User: What surface does this minibinder cover on its target, a DUF4806 domain-containing protein from the melanogaster group?

Target: MEKRSERIRQRLRAAQLEENTKQAASNMALVNKVLLGGKAKNVPEDEAFPVSSDKDLVALELKISESEESKKRYIKAVTKLLKRNNLSKTIKSVMAEQLLCAYNISGRNGRKALKSFPQFFSVLIDCIGSLVGQQAAERALSHALGCVKNNANKKKKKTM

Starting binder: MSRLDRELRRLRAQFGSEEEMYAYVMAAFRALREFQEREGAPPEERRRMLRAFRIVAERFLNLQ

Modelled complex:
């Protein structure tokens, strides 16, 4: 009896999630029609950085994905941030240190994957590639992430 | 409160964590992109839908 009731609840939950996804897509079209006369202004690209939370990463991915023009603007902004110094220092201007420590490229060893944000990852690789060569870009990013994590471990001590 | 806000509140209540909410948004976005490719949507229509999705997603995640 309890097992049958739980299966029914799980099916209702799944059906509700599917309907809510369809409703979200429908509401997006309605919101877009309303906002064609609206003025929800995009935040300037340099105010988006450094990205400090998973929520901000999701929002950034959607902004980059909106158009090729948007992606080009973010490539310009990120390149300016990354070229000021070596990558292990400048990457913290793009993503906050605690966020960098939670991620790696592929999501191994209990960390989250930067590749889960394919457009943001593409922006990073394009920008780093313009500085160190496209063939070396992913390795350079991985190395910079490692440097950030090592430095964060040194700072982790609490004063007593 | 708007009809959209009521539905977003109901949707949020179905998740036990912010991580589940983020994963849901990314999965829904991926489904939208795949639908647009299957239908061969014109670039301008694709951009309008992606912008609409972003606005709703940001509201769902309380990023306004």
């Amino acid at each position: 009896m309890e097992k049958r009731s739980e299966r029914i609840r799980q099916r209702l939950r799944a059906a509700q999630l599917e309907e809510n996804t369809k409703q979200a897509a429908s509401n997006m079209a309605l919101v877009n029609k309303v906002l064609l006369g609206g003025k929800a202004k995009n935040v300037p690209e340099d105010e988006a950085f450094p990205v400090s939370s998973d929520k901000d990463l999701v929002a950034l991915e959607l902004k980059i994905s909106e158009s090729e023009e948007s992606k080009k603007r973010y490539i310009k902004a990120v390149t300016k941030l990354l070229k000021r110094n070596n990558l292990s220092k400048t990457i913290k201007s793009v993503m906050a240190e605690q966020l960098l420590c939670a991620y790696n490229i592929s999501g191994r060893n209990g960390r989250k994957a930067l590749k889960s944000f394919p457009q943001f990852f593409s922006v990073l690789i394009d920008c780093i590639g313009s500085l160190v060569g496209q063939q070396a870009a992913e390795r350079a990013l991985s190395h910079a992430l490692g440097c950030v994590k090592n430095n964060a471990n040194k700072k982790k001590k609490k004063t007593m | 409160m708007s009809r959209l806000d009521r539905e977003l509140r109901r949707l949020r209540a179905q998740f036990g964590s912010e991580e589940e909410m983020y994963a849901y948004v990314m999965a829904a976005f991926r489904a939208l992109r795949e639908f647009q490719e299957r239908e061969g949507a014109p670039p301008e229509e694709r951009r309008r839908m992606l912008r609409a999705f972003r606005i709703v997603a940001e509201r769902f995640l309380n990023l306004q």

Advisor: It covers a mostly helical surface where hydrophobic side chains lie among charged ones. The binder's second and third helices meet target V58 and L62, flanked by D54, K55 and E66, and the third also reaches target M28, V31 and L35. All structures and binding effects here are computed, and none has been checked by experiment.

User: What does the binder mutation A52F do?

Advisor: It is expected to hurt. Alanine in helix 3 rests against target M28, and with phenylalanine the binder has no reliable placement. The ring may be too large for that space, so the starting sequence remains the working design.

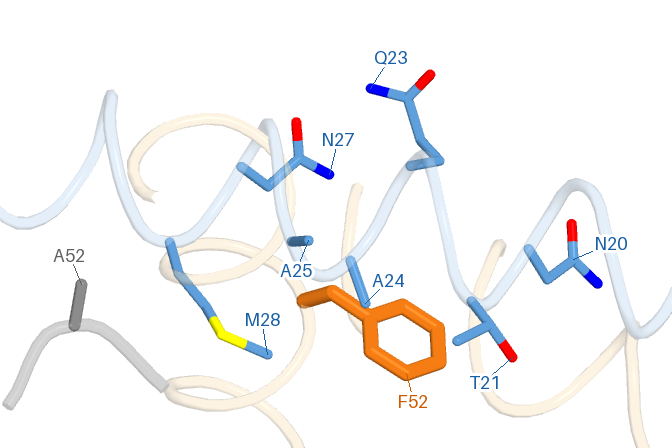
A52F is overlaid on the earlier pose, with the old side chain gray, the new one orange and target residues, including A24, N27 and M28, blue. Each close-up shows one of several predicted models, with close polar atoms joined by dashes; the text follows the consensus of the predictions, so the two can differ.

User: And R51A+L61Q?

Advisor: This step is predicted to destabilize the complex and is dropped. In helix 3, R51 forms a salt bridge with target E66 and a hydrogen bond to the target A40 backbone, while L61 lies against target K55 and V58. The variant's pose is uncertain, and losing either the charge or the hydrophobic contact could be responsible.

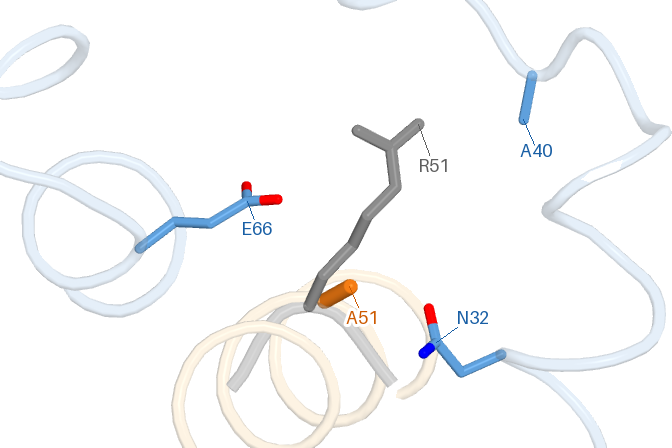
R51A is overlaid on the earlier pose near target N32, A40 and E66.

User: What about R47E+E58P?

Advisor: The pair is predicted to be damaging. Binder R47 contacts target S67, and binder E58 grazes target A59 and K63. No dependable pose emerges afterward. Proline may disrupt helix 3, though its effect cannot be separated from the charge reversal.

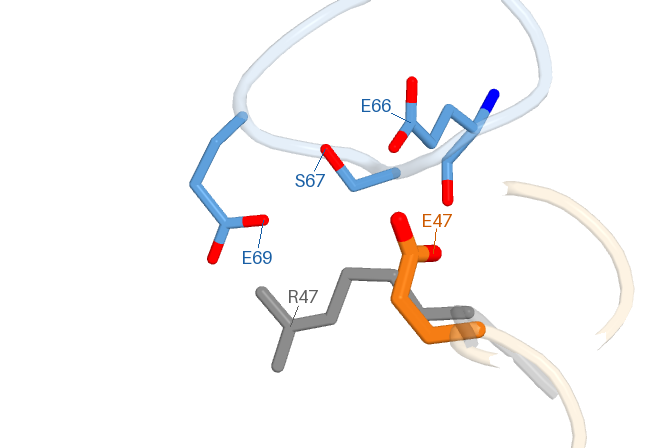
R47E is overlaid on the earlier pose beside target E66, S67 and E69.

User: How does F29H fare?

Advisor: It is expected to help greatly, and it enters the working design. Phenylalanine in helix 2 touches target L62 and S65; histidine keeps the L62 contact as the binder shifts. A smaller, more polar ring may suit this edge of the hydrophobic patch, but the contacts alone do not explain so large a gain.

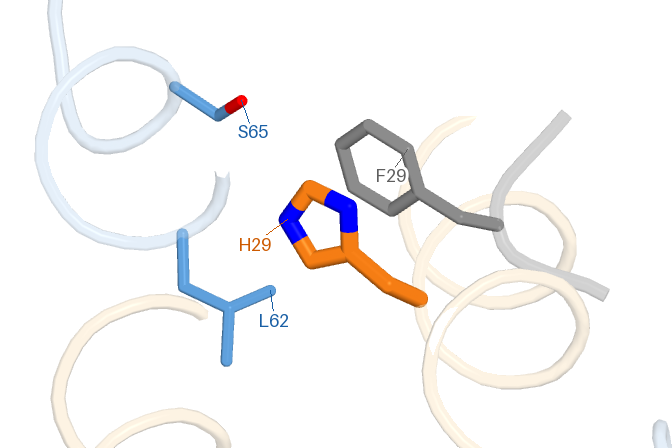
F29H is shown with target L62 and S65.

User: What happens with Y24L?

Advisor: It is predicted to be very damaging. This helix 2 tyrosine only brushes target A24, yet with leucine the binder cannot be placed reliably. The ring or its hydroxyl may matter in a way that this light contact does not reveal, and Y24 stays.

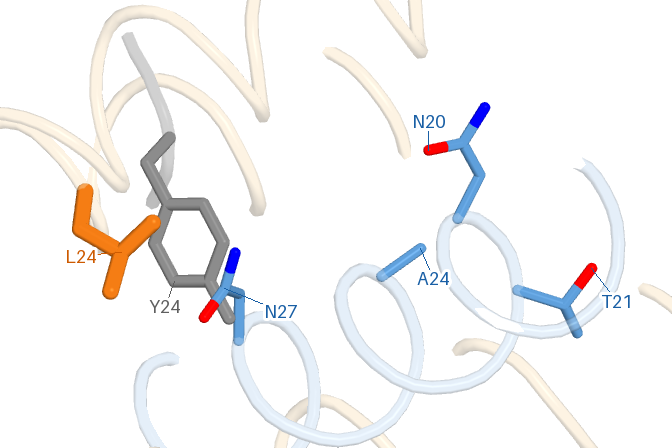
Y24L is shown with target N20, T21, A24 and N27.

User: And Y22M+A28T?

Advisor: Together they are predicted to stabilize the complex, and both helix 2 mutations carry forward. Methionine keeps tyrosine's contacts with target D54, K55 and V58, while position 28 trades contact with target A25 for a light touch on T21. As the binder shifts, its E18 gains a salt bridge to target K55, its M49 meets target A25, and its L61 leaves target K55. The gain may come from this repositioning, but neither mutation can take sole credit.

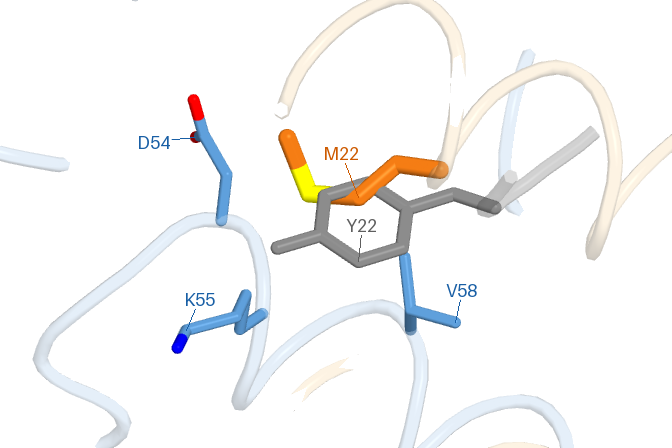
Y22M is shown with target D54, K55 and V58.

User: What does F35Y+R48S do?

Advisor: It is predicted to be tolerated, with no gain, so it is not kept. F35 in helix 2 contacts target K22, and R48 in helix 3 skims target N32. Neither replacement holds a lasting contact, and binder R33 loses its hydrogen bond to target S65, suggesting that these interactions contribute little.

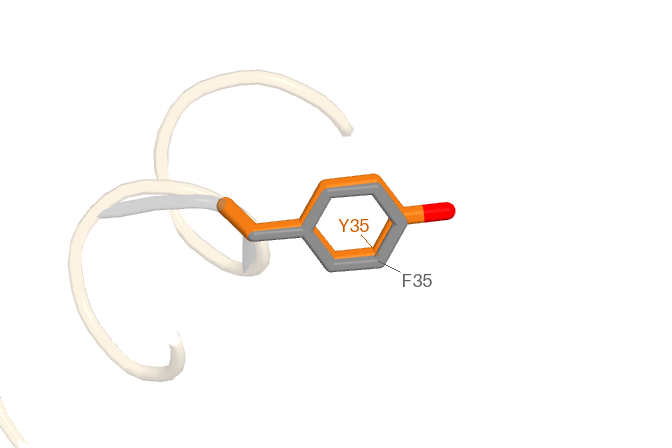
F35Y is shown with the old binder overlaid on the new pose.

User: How about M22I+A27G?

Advisor: This step is expected to be neutral, and the working design stands. Isoleucine keeps target D54 and V58 but loses K55, while position 27, also in helix 2, has no persistent target contact either way. In the shifted pose, binder E18 loses its salt bridge and nears the like-charged target D54. Binder L61 regains target K55, perhaps compensating.

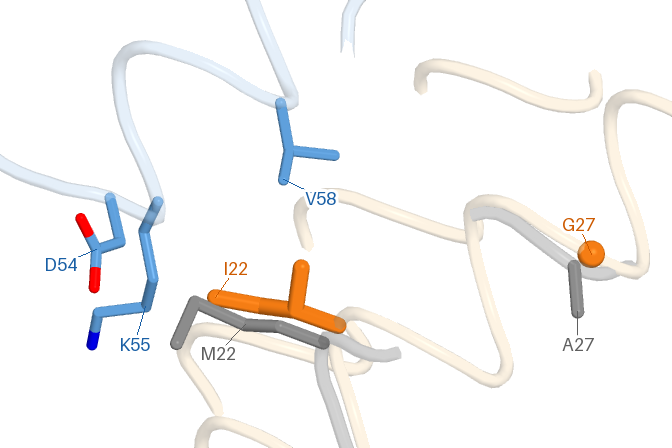
M22I+A27G is shown with target D54, K55 and V58.

User: And A31I?

Advisor: It is expected to hurt badly. Alanine in helix 2 sits against target T21, and the isoleucine variant has no trustworthy pose. A bulky, branched side chain probably fits poorly at such close quarters.

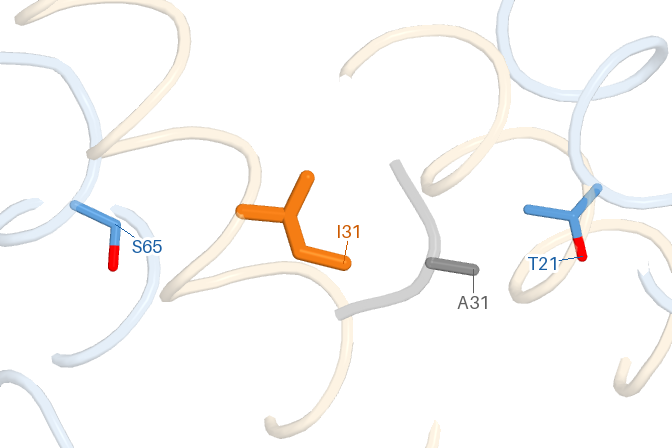
A31I is overlaid on the earlier pose with target T21 and S65.

User: What comes of R54D+L61D?

Advisor: The pair is predicted to destabilize the complex severely. Binder R54 lies along target L62 and K63 and forms a salt bridge with E66, while binder L61 covers target V58. The variant's placement is unresolved. Aspartate could repel E66 from the first site and cover V58 poorly at the second.

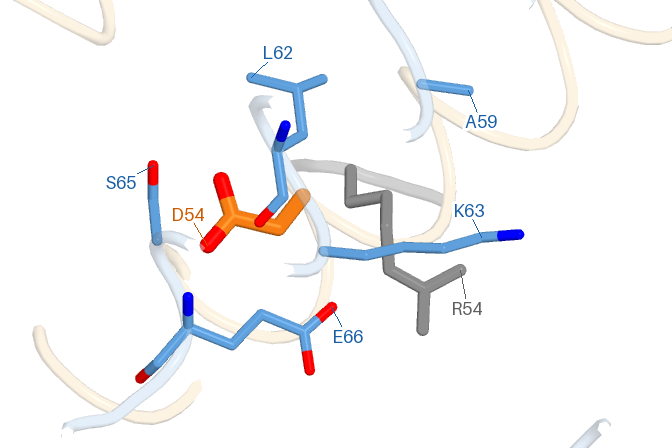
R54D is overlaid on the earlier pose near target L62, K63 and E66.

User: What about M49F+L50T?

Advisor: These helix 3 mutations are expected to hurt. Methionine contacts target A25 and A29, whereas phenylalanine only grazes V31. Threonine keeps leucine's contact with target E66 and adds S65. The pose moves, and binder R33 and N62 lose hydrogen bonds to the target; new contacts from binder L61 and L63 to target K55 apparently do not make up for the losses.

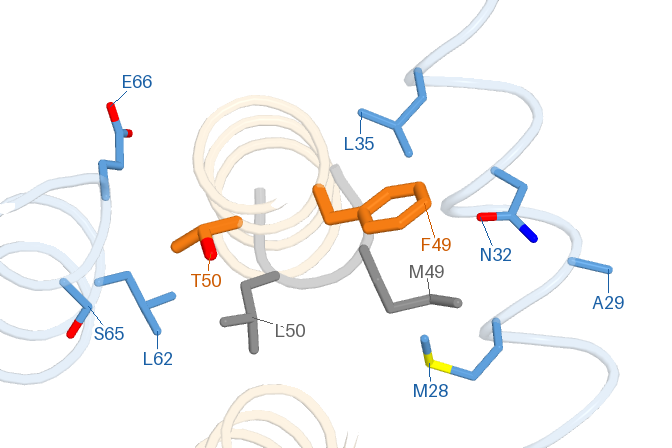
M49F+L50T is shown with target residues including M28, A29, S65 and E66.

User: And A57F+E58M?

Advisor: This step is predicted to be advantageous, and both helix 3 mutations join the working design. Alanine brushes target L62, whereas phenylalanine reaches N27. Glutamate contacts target A59, whereas methionine spans K55, V58 and A59. The binder also shifts, its A52 meeting target L35 and its R54 forming a salt bridge with target E45, while some contacts elsewhere disappear. Broader nonpolar coverage plausibly helps, though each mutation's share is unknown.

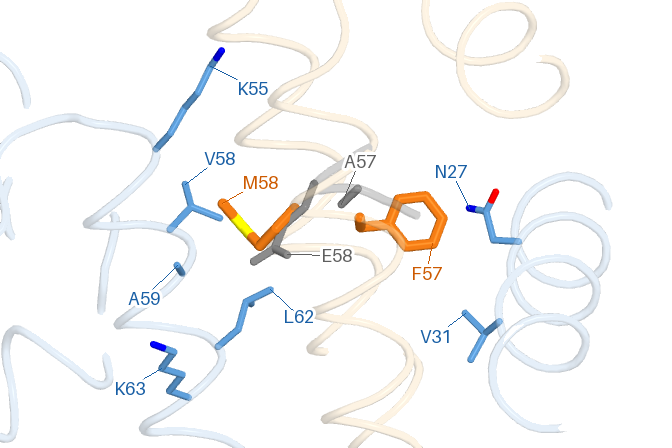
A57F+E58M is shown with target residues including N27, K55, V58 and A59.

User: How does M26Y+L50N fare?

Advisor: It is predicted to be highly damaging. M26 in helix 2 nestles against target V58, E61 and F117, but tyrosine moves to S116 and P118. Asparagine at binder position 50 retains target E66 and adds hydrogen bonds to the S65 and E66 backbone. Losing methionine's hydrophobic fit is a plausible cause, but asparagine may also contribute.

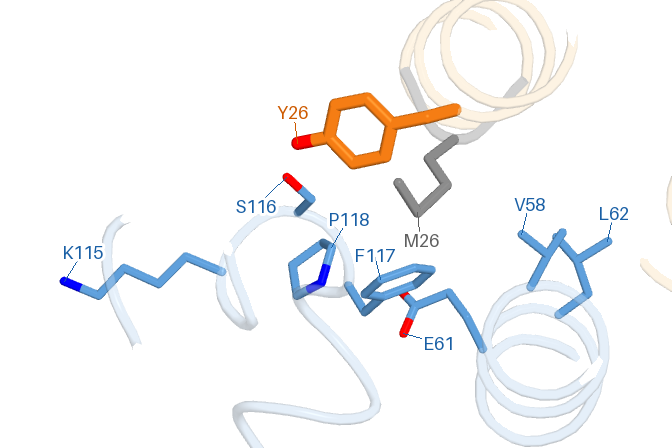
M26Y is shown with target residues including V58, E61, S116, F117 and P118.

User: What does R47L+A52S do?

Advisor: The pair is predicted to be tolerated but is not adopted. Binder position 47 moves from target S67 to E66, and serine keeps alanine's contact with target L35. Alongside A52F, this suggests that position 52 suits small side chains.

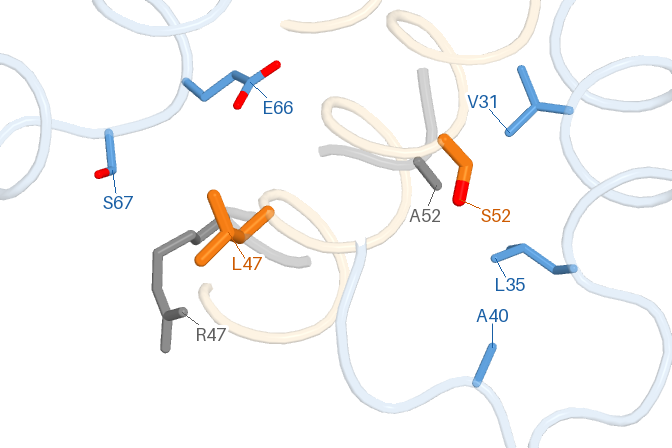
R47L+A52S is shown with target residues including L35, E66 and S67.

User: And H29V+R51Y?

Advisor: This step is expected to hurt greatly. Binder H29 rests on target L62, and binder R51 now forms a salt bridge with target E45. The variant gives no credible pose. Either the lost ring at 29 or the lost charge at 51 could matter.

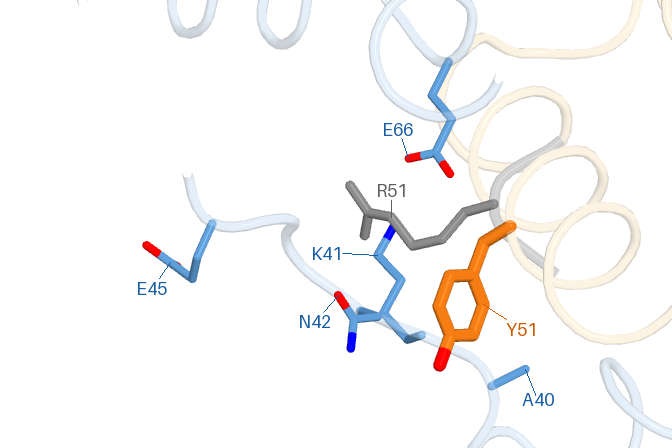
R51Y is shown with target residues including A40, N42, E45 and E66.

User: What about V25A+F57L?

Advisor: Little change is expected, and the working design stays. Alanine gives up valine's faint contacts with target V58 and L62, while position 57 switches from target N27 to L62. Binder F53 takes over at target N27, and binder F35 and R38 engage target T21, which may balance the losses.

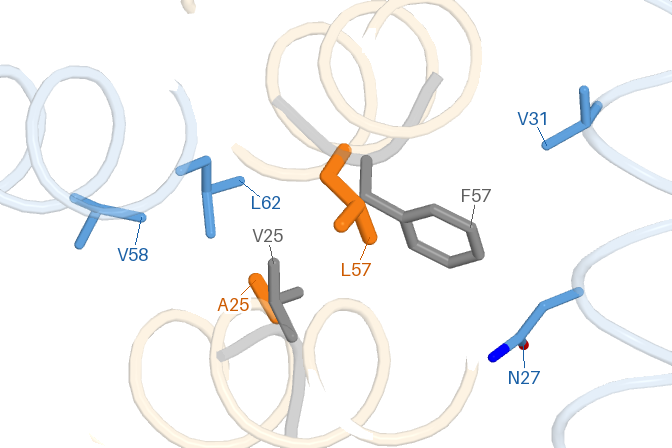
V25A+F57L is shown with target N27, V31, V58 and L62.

User: How about L11Q?

Advisor: It is predicted to be tolerated and is not carried forward. Leucine in helix 1 skims target N27, and glutamine lightly touches Q23, S26, N27 and L30. Binder M49, A52 and M58 gain contacts while L61 loses a backbone hydrogen bond to target K55. Position 11 appears peripheral.

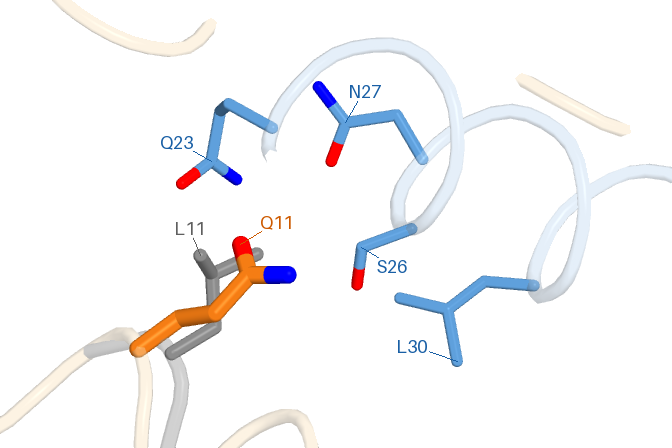
L11Q is shown with target Q23, S26, N27 and L30.

User: Which design is best overall?

Advisor: The one carrying Y22M+A28T+F29H+A57F+E58M. The combination is predicted to be strongly advantageous over the start, and its interface is modeled with confidence.

Final binder: MSRLDRELRRLRAQFGSEEEMMAYVMATHRALREFQEREGAPPEERRRMLRAFRIVFMRFLNLQ

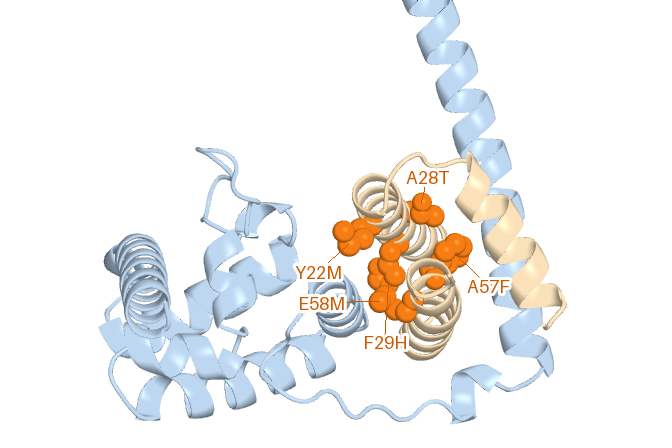
The final complex shows the target in pale blue and the binder in pale orange, with side chains that differ from the start as orange spheres.

User: So what does this target want from a binder?

Advisor: The predictions favor nonpolar side chains around target V58, supplied by binder M22, M26, M58 and L61, and histidine over phenylalanine at binder position 29, beside target L62. Binder M49, F53, V56 and a small residue at 52 cover the target's M28, V31, V34 and L35. At target N27, binder Y24 makes a hydrogen bond in the final model and F57 adds contact, though leucine at 57 is tolerated alongside V25A. Complementary charges border these patches: binder R51 and R54 pair with target E45, R54 also with target E66, binder E18 with target K55, and binder E7 with target K33.

The predictions disfavor added bulk at binder positions 31 and 52, and leucine at 24. With less certainty, because the mutations come in pairs, they also argue against proline within helix 3, aromatic rings at 26 or 49, valine at 29, polar replacements at 50 or 61, and giving up the arginines at 51 and 54.